# Fitting an antibody to a BrnT family toxin

How can one binding surface satisfy both oily and charged side chains? This site on a BrnT family toxin from an Alphaproteobacteria bacterium combines a hydrophobic patch, formed by strands and a helix, with glutamates and lysines that are costly to strip of water. Every structure and outcome here comes from computation, with no laboratory measurement behind it.

Target sequence: MDEISKASYEEFDWHDEKRKTNINKHKIDFVDATRDIFPFIHVIIPARKEGDEQRYKAIGESNGNIITVIFTERNEGRLCWVISARRARKGEKDEYINIIRNGQQKEKT

Starting antibody Fv: VH: QVQLQESGPELVKPGASVKISCKASGYIFLAHWMSWVKQSNGKSLEWIGIIFPGSDYINYNQKFKGKATLTVDQASSTAYMQLNSLTSEDSAVYYCVRVVIPPERFDYWGQGTTLTVSS VL: DIVLTQSPSSIYASLGERVTLTCKASQDIKKKLNWFQQKPGKSPKTLIYRAKNLADGVPSRFSGGGSGQDYSLTISSLEFEDIGIYYCLQVNDDPYTFGGGTRLEIK

H: and L: mark the binder's heavy and light chains, and unprefixed residues belong to the target. Numbering is sequential along each chain. Each variant is built on the running best, initially the starting design.

## H:Y27F/H:L30F/L:R50T

Are these swaps likely to strengthen binding?

Prediction: No, they probably weaken it greatly. In the running best, H:Tyr27 grazes Lys106, H:Leu30 rests on helix residues Asn98, Ile99 and Asn102, and L:Arg50 forms a salt bridge with Glu73. The variant cannot be placed reliably. Lost charge pairing or a ring crowding the helix could be responsible.

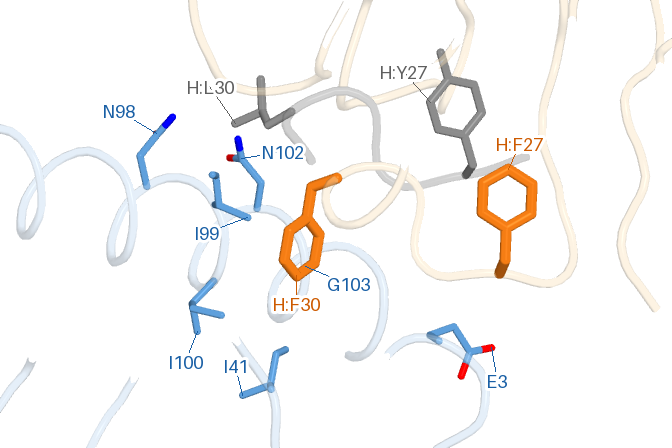
H:L30F and H:Y27F near Asn98, Ile99 and Asn102, with old side chains gray, new ones orange and target residues blue. In every panel, a dashed line is a polar contact in that particular model; only those that persist from model to model count as bonds in the text.

## L:K31N/L:R50Y

Does this pair make the modelled association less stable?

Prediction: Yes, it becomes less stable. L:Lys31 and L:Arg50 pair with Glu76 and Glu73, respectively. Neutral replacements cannot form those salt bridges, which may explain why no dependable binding geometry emerges.

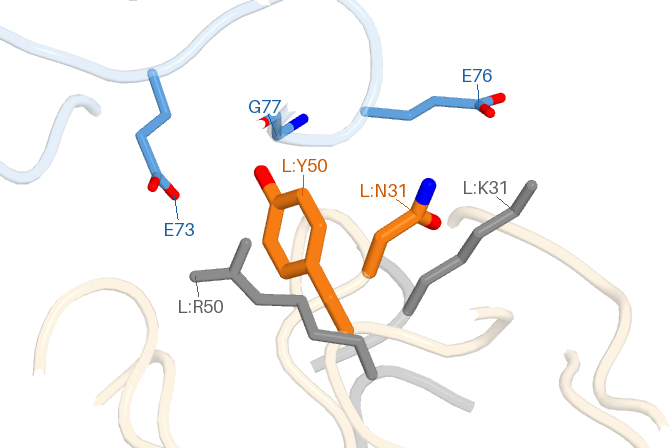
L:R50Y and L:K31N with Glu73, Glu76 and Gly77.

## H:Y27N/L:R50P

Claim: this variant is a better predicted binder than the running best. Agree or disagree?

Prediction: Disagree; it binds worse. Its placement is uncertain. H:Tyr27 has only a marginal contact with Lys106 to lose, whereas proline removes the charge facing Glu73 and may distort its loop.

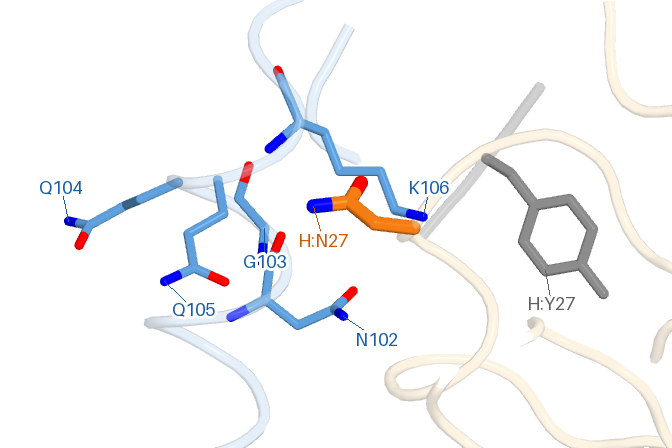
H:Y27N, overlaid on the running best's pose, near Asn102, Gly103 and Lys106.

## H:W33Y/H:P102R

Is this variant expected to be a poorer binder than the running best?

Prediction: Yes, much poorer. H:Trp33 lies against Ile45 and Pro46, while H:Pro102 nestles against Ile44, Tyr56 and Glu73. The new contacts are unresolved. Arginine might complement Glu73 but may be too long for proline's niche, and the tyrosine could also contribute to the loss.

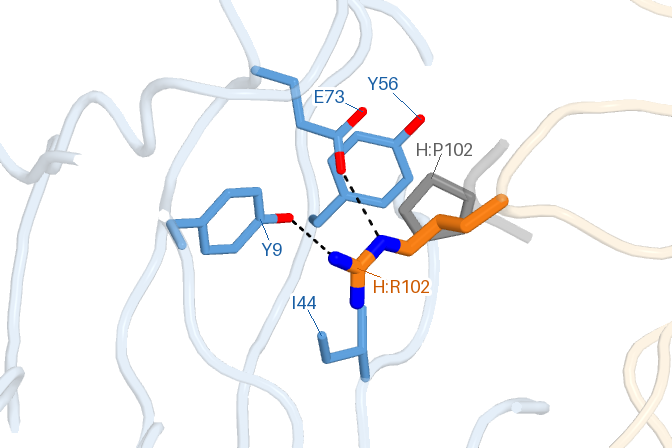
H:P102R with Tyr9, Ile44, Tyr56 and Glu73.

## H:F52R/L:D93K

Is this combination likely to strengthen binding?

Prediction: No, it probably weakens it sharply. H:Phe52 covers Val43, Ile45 and Ile99, and L:Asp93 pairs with Lys49. No convincing complex emerges, plausibly because one new positive charge faces hydrocarbon and the other faces a lysine.

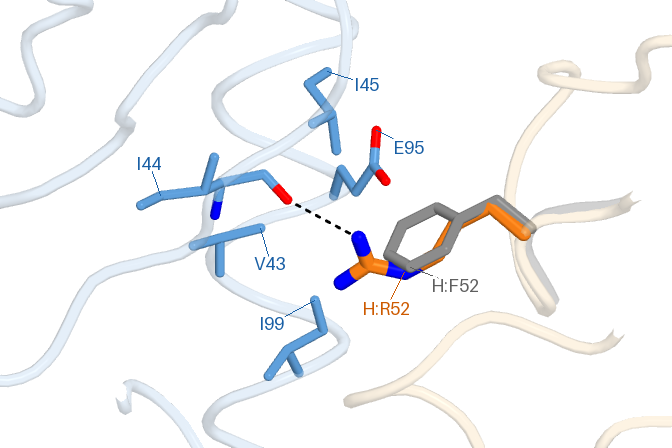
H:F52R beside Val43, Ile45 and Ile99.

## H:I28K/H:E104G

Do these swaps make the computed association less stable?

Prediction: Yes, far less stable. Beforehand, H:Ile28 sits against Gly103 and H:Glu104 hydrogen-bonds to Tyr56; afterwards, the arrangement is uncertain. Glycine removes the polar side chain and may loosen its loop, while the new lysine could repel nearby Lys106.

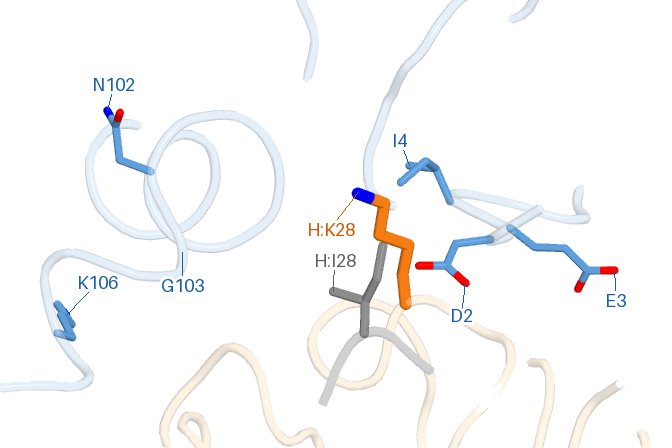
H:I28K near Ile4, Gly103 and Lys106.

## H:L30F/H:G54R

Claim: this variant should bind better than the running best. Agree or disagree?

Prediction: Disagree; it binds much worse. Both positions face the helix, where H:Leu30 fits against Asn98, Ile99 and Asn102 and H:Gly54 skims Glu95 and Ile99. Enlarging both may crowd this surface, though there is no trustworthy pose to confirm it.

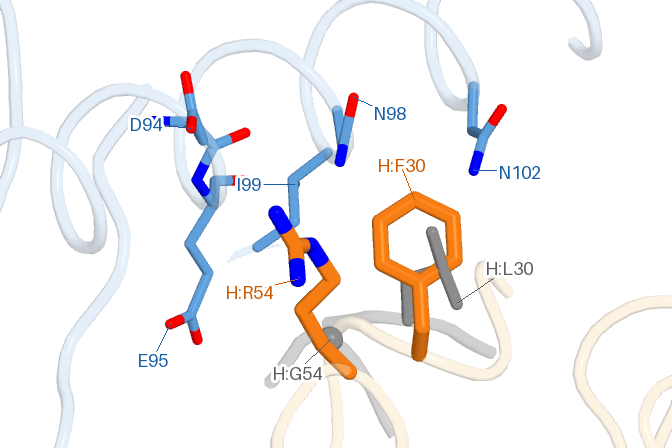
H:L30F and H:G54R with Glu95, Asn98, Ile99 and Asn102.

## H:H32N/H:G54F

Is this variant a poorer predicted binder than the running best?

Prediction: No, a roughly equivalent one. H:Phe54 covers Glu95, Asn98 and Ile99 as glycine cannot, and H:Ser77 gains a hydrogen bond to Lys106. However, H:Asn32 trades histidine's Glu3 contact for a faint one with Ser5, and H:Leu30, H:Ala31 and H:Trp33 each lose some packing. Gains and losses appear to cancel, and the swaps are not kept.

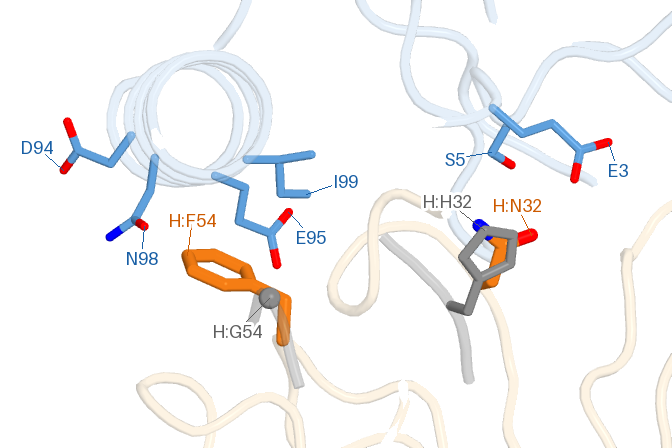
H:G54F and H:H32N with Glu3, Ser5, Glu95, Asn98 and Ile99.

## H:I28G/L:N92F

Is this pair likely to strengthen binding?

Prediction: No, it is probably neutral. H:Gly28 exchanges packing against Gly103 for a backbone hydrogen bond with Asp2. L:Phe92 retains the backbone bond to Lys49, which needs no particular side chain, and adds packing against Lys49 and Asp52. Losses elsewhere, including H:Phe52's contact with Ile45, may offset this. The starting design stays.

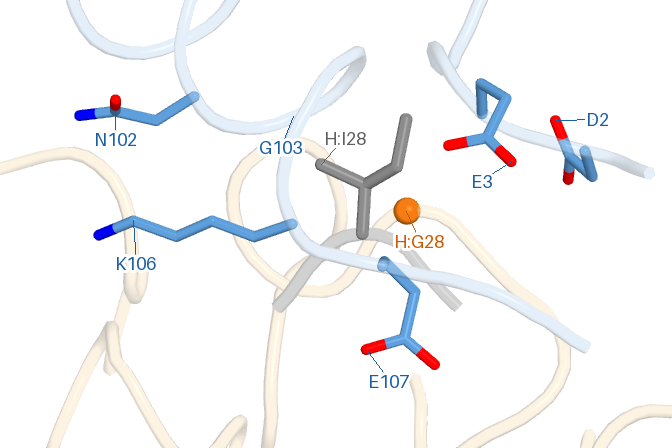
H:I28G near Asp2, Gly103 and Lys106.

## H:I28T/H:F52L/L:K30D

Do these swaps destabilize the modelled association?

Prediction: Yes, severely. The variant has no reliable placement. Threonine offers Gly103 less hydrocarbon, leucine may cover Val43, Ile45 and Ile99 less fully than a ring, and L:Asp30 could repel Asp52, which the original lysine just brushes. Their shares cannot be separated.

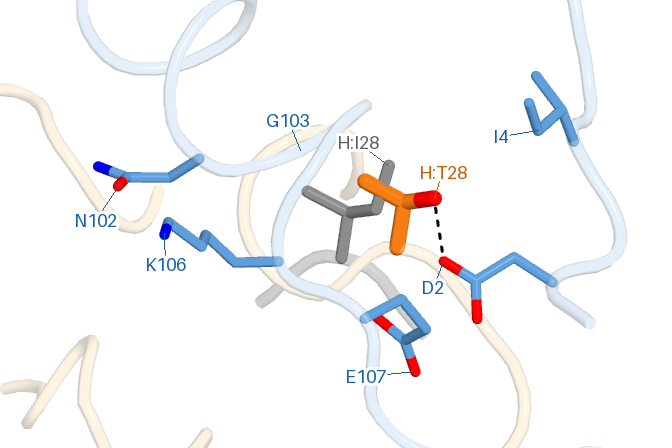
H:I28T with Ile4, Asn102 and Gly103.

## H:L30M/H:S55F

Claim: this variant is expected to bind better than the running best. Agree or disagree?

Prediction: Disagree; it is about equal. Flexible H:Met30 preserves leucine's helix contacts. H:Phe55 keeps serine's contact with Glu95 and also reaches Ile45, Ile59 and Glu92, but the salt bridge from H:Arg98 to Glu3 disappears, perhaps cancelling the gain. Neither swap is retained.

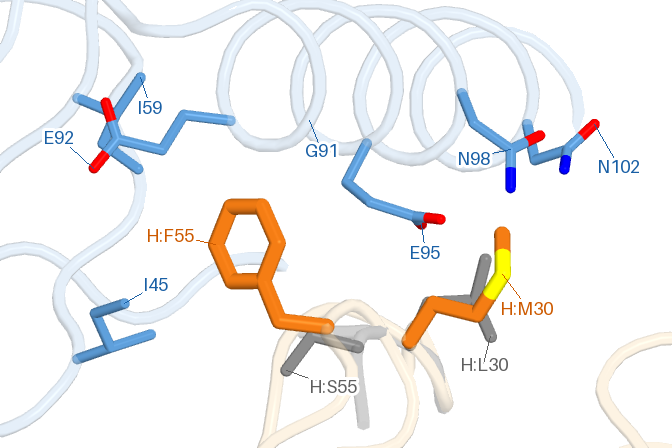
H:S55F and H:L30M with Ile45, Ile59, Glu95 and Asn102.

## H:L30A/L:R50L

Is this variant predicted to bind more poorly than the running best?

Prediction: Yes, far more poorly. Its contacts cannot be assigned with confidence. Alanine is probably too short to span Asn98, Ile99 and Asn102, and leucine cannot replace arginine's salt bridge to Glu73.

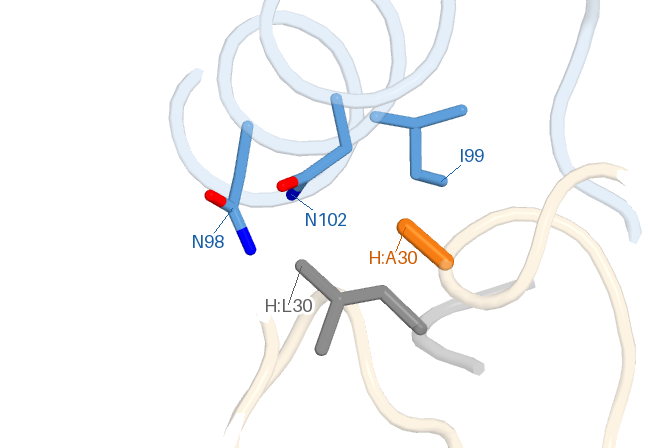
H:L30A beside Asn98, Ile99 and Asn102.

## H:Y27T/H:F52Y

Are these swaps likely to strengthen binding?

Prediction: Yes, likely, and this variant becomes the running best. The binder shifts, and H:Thr27 hydrogen-bonds to Asp2, replacing tyrosine's glancing contact with Lys106. Asp2 also gains a bond to the H:Ile28 backbone and a salt bridge with H:Arg98. H:Tyr52 keeps Ile45 and adds Pro46 while leaving Val43 and Ile99. The new polar network may outweigh the lost packing, but neither swap can take sole credit.

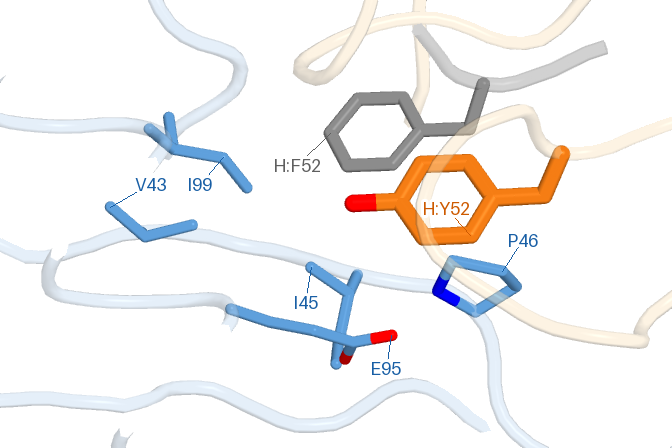
H:F52Y with Val43, Ile45, Pro46 and Ile99.

## H:T27Y/H:H32Y

Does this pair make the computed association less stable?

Prediction: Yes, stability falls, so the running best stands. H:Thr27 and H:His32 both hydrogen-bond to Asp2. In the variant's shifted pose, H:Tyr27 rests against Asp2 and makes a backbone bond, while H:Tyr32 keeps only histidine's bond to the Glu3 backbone. H:Arg98 also loses Asp2, suggesting that the larger rings disrupt this network.

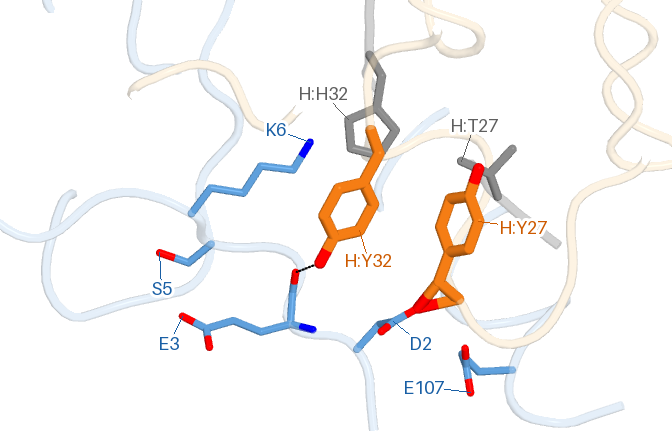
H:H32Y and H:T27Y near Asp2, Glu3 and Ser5.

## H:Y52V/L:K31Y/L:N92K

Claim: this variant is a better modelled binder than the running best. Agree or disagree?

Prediction: Disagree; it binds far worse and is set aside. No dependable pose emerges. Valine probably cannot match tyrosine's coverage of Ile45 and Pro46, and L:Tyr31 lacks the charge that pairs with Glu76. L:Asn92 has no persistent partner in the running best, so contacts say little about that swap.

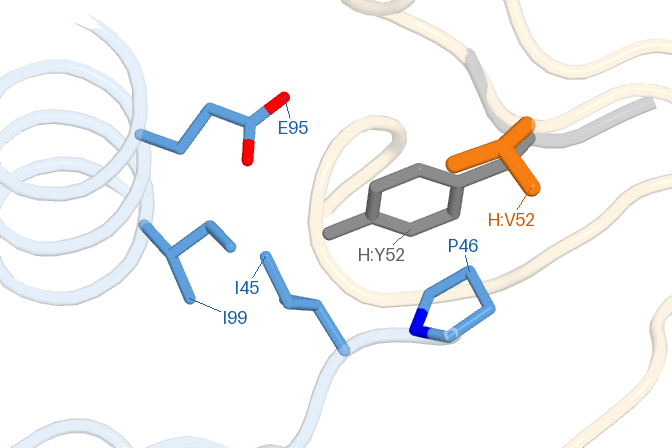
H:Y52V, overlaid on the running best's pose, with Ile45, Pro46 and Ile99.

## H:T27Y/H:W33L/H:Y52F

Is this variant expected to be a poorer binder than the running best?

Prediction: No, a much better one, and it takes over. H:Tyr27 gives up the Asp2 bond and grazes Lys106, while H:Phe52 keeps Ile45 and trades Pro46 for Ile99. H:Leu30 regains Ile99 and Asn102, and H:Ala31 regains Ile4, although salt bridges to Asp2 and Glu3 are lost. H:Leu33 touches Pro46 just as tryptophan does, so its own contacts do not explain the gain. Its smaller size may let neighbouring side chains settle more snugly.

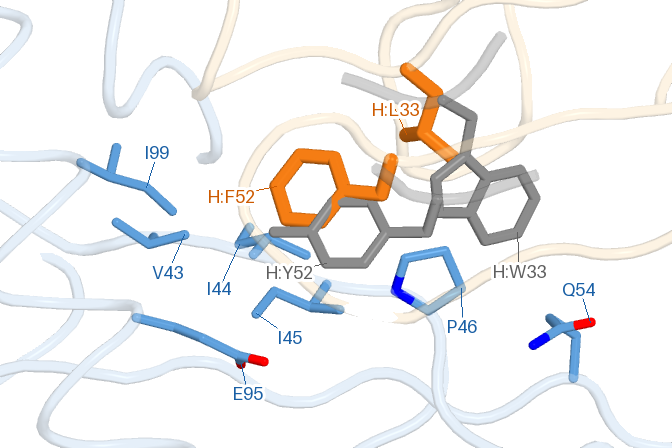
H:Y52F and H:W33L with Ile45, Pro46 and Ile99.

## The resulting design

Overall best sequence: VH: QVQLQESGPELVKPGASVKISCKASGYIFLAHLMSWVKQSNGKSLEWIGIIFPGSDYINYNQKFKGKATLTVDQASSTAYMQLNSLTSEDSAVYYCVRVVIPPERFDYWGQGTTLTVSS VL: DIVLTQSPSSIYASLGERVTLTCKASQDIKKKLNWFQQKPGKSPKTLIYRAKNLADGVPSRFSGGGSGQDYSLTISSLEFEDIGIYYCLQVNDDPYTFGGGTRLEIK

With H:Tyr27 and H:Phe52 restored, this design differs from the start only by H:W33L. That swap therefore accounts for its large predicted advantage over the start, although the modelled interface is only moderately certain. H:Ile101 now reaches Ile44, Ile45 and Tyr56 as well as Pro46, and H:Pro102 adds Phe71, consistent with a closer fit.

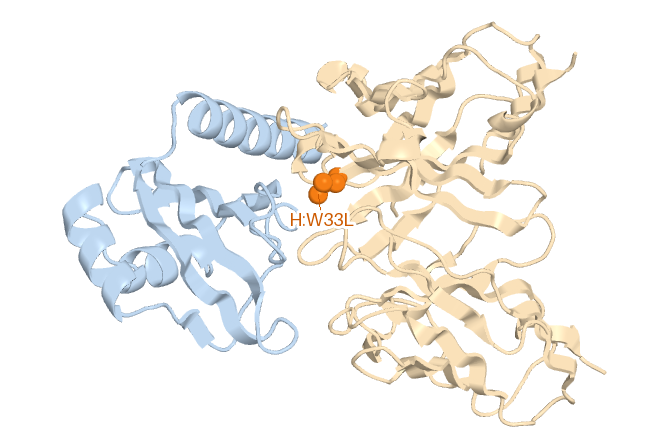
The whole final complex, with the target pale blue, the binder pale orange and the H:W33L side chain as orange spheres.

## What this target wants

The predictions favor a closely fitted hydrophobic centre: leucine rather than tryptophan at H:33, an aromatic ring at H:52 over Ile45, and H:Ile101 and H:Pro102 against the strands. Leucine or methionine at H:30 appears to suit the helix. Around this centre, they favor complementary charges, with L:Lys31 facing Glu76 and L:Arg50 facing Glu73.

Swaps to avoid include neutralizing those light-chain charges, removing the ring at H:52, and placing alanine or phenylalanine at H:30 or arginine at H:102. These cautions are inferences, since each swap comes with others. Extra aromatic contact at H:54, H:55 or L:92 brings no net predicted gain in the combinations tried, suggesting that fit matters more here than added bulk.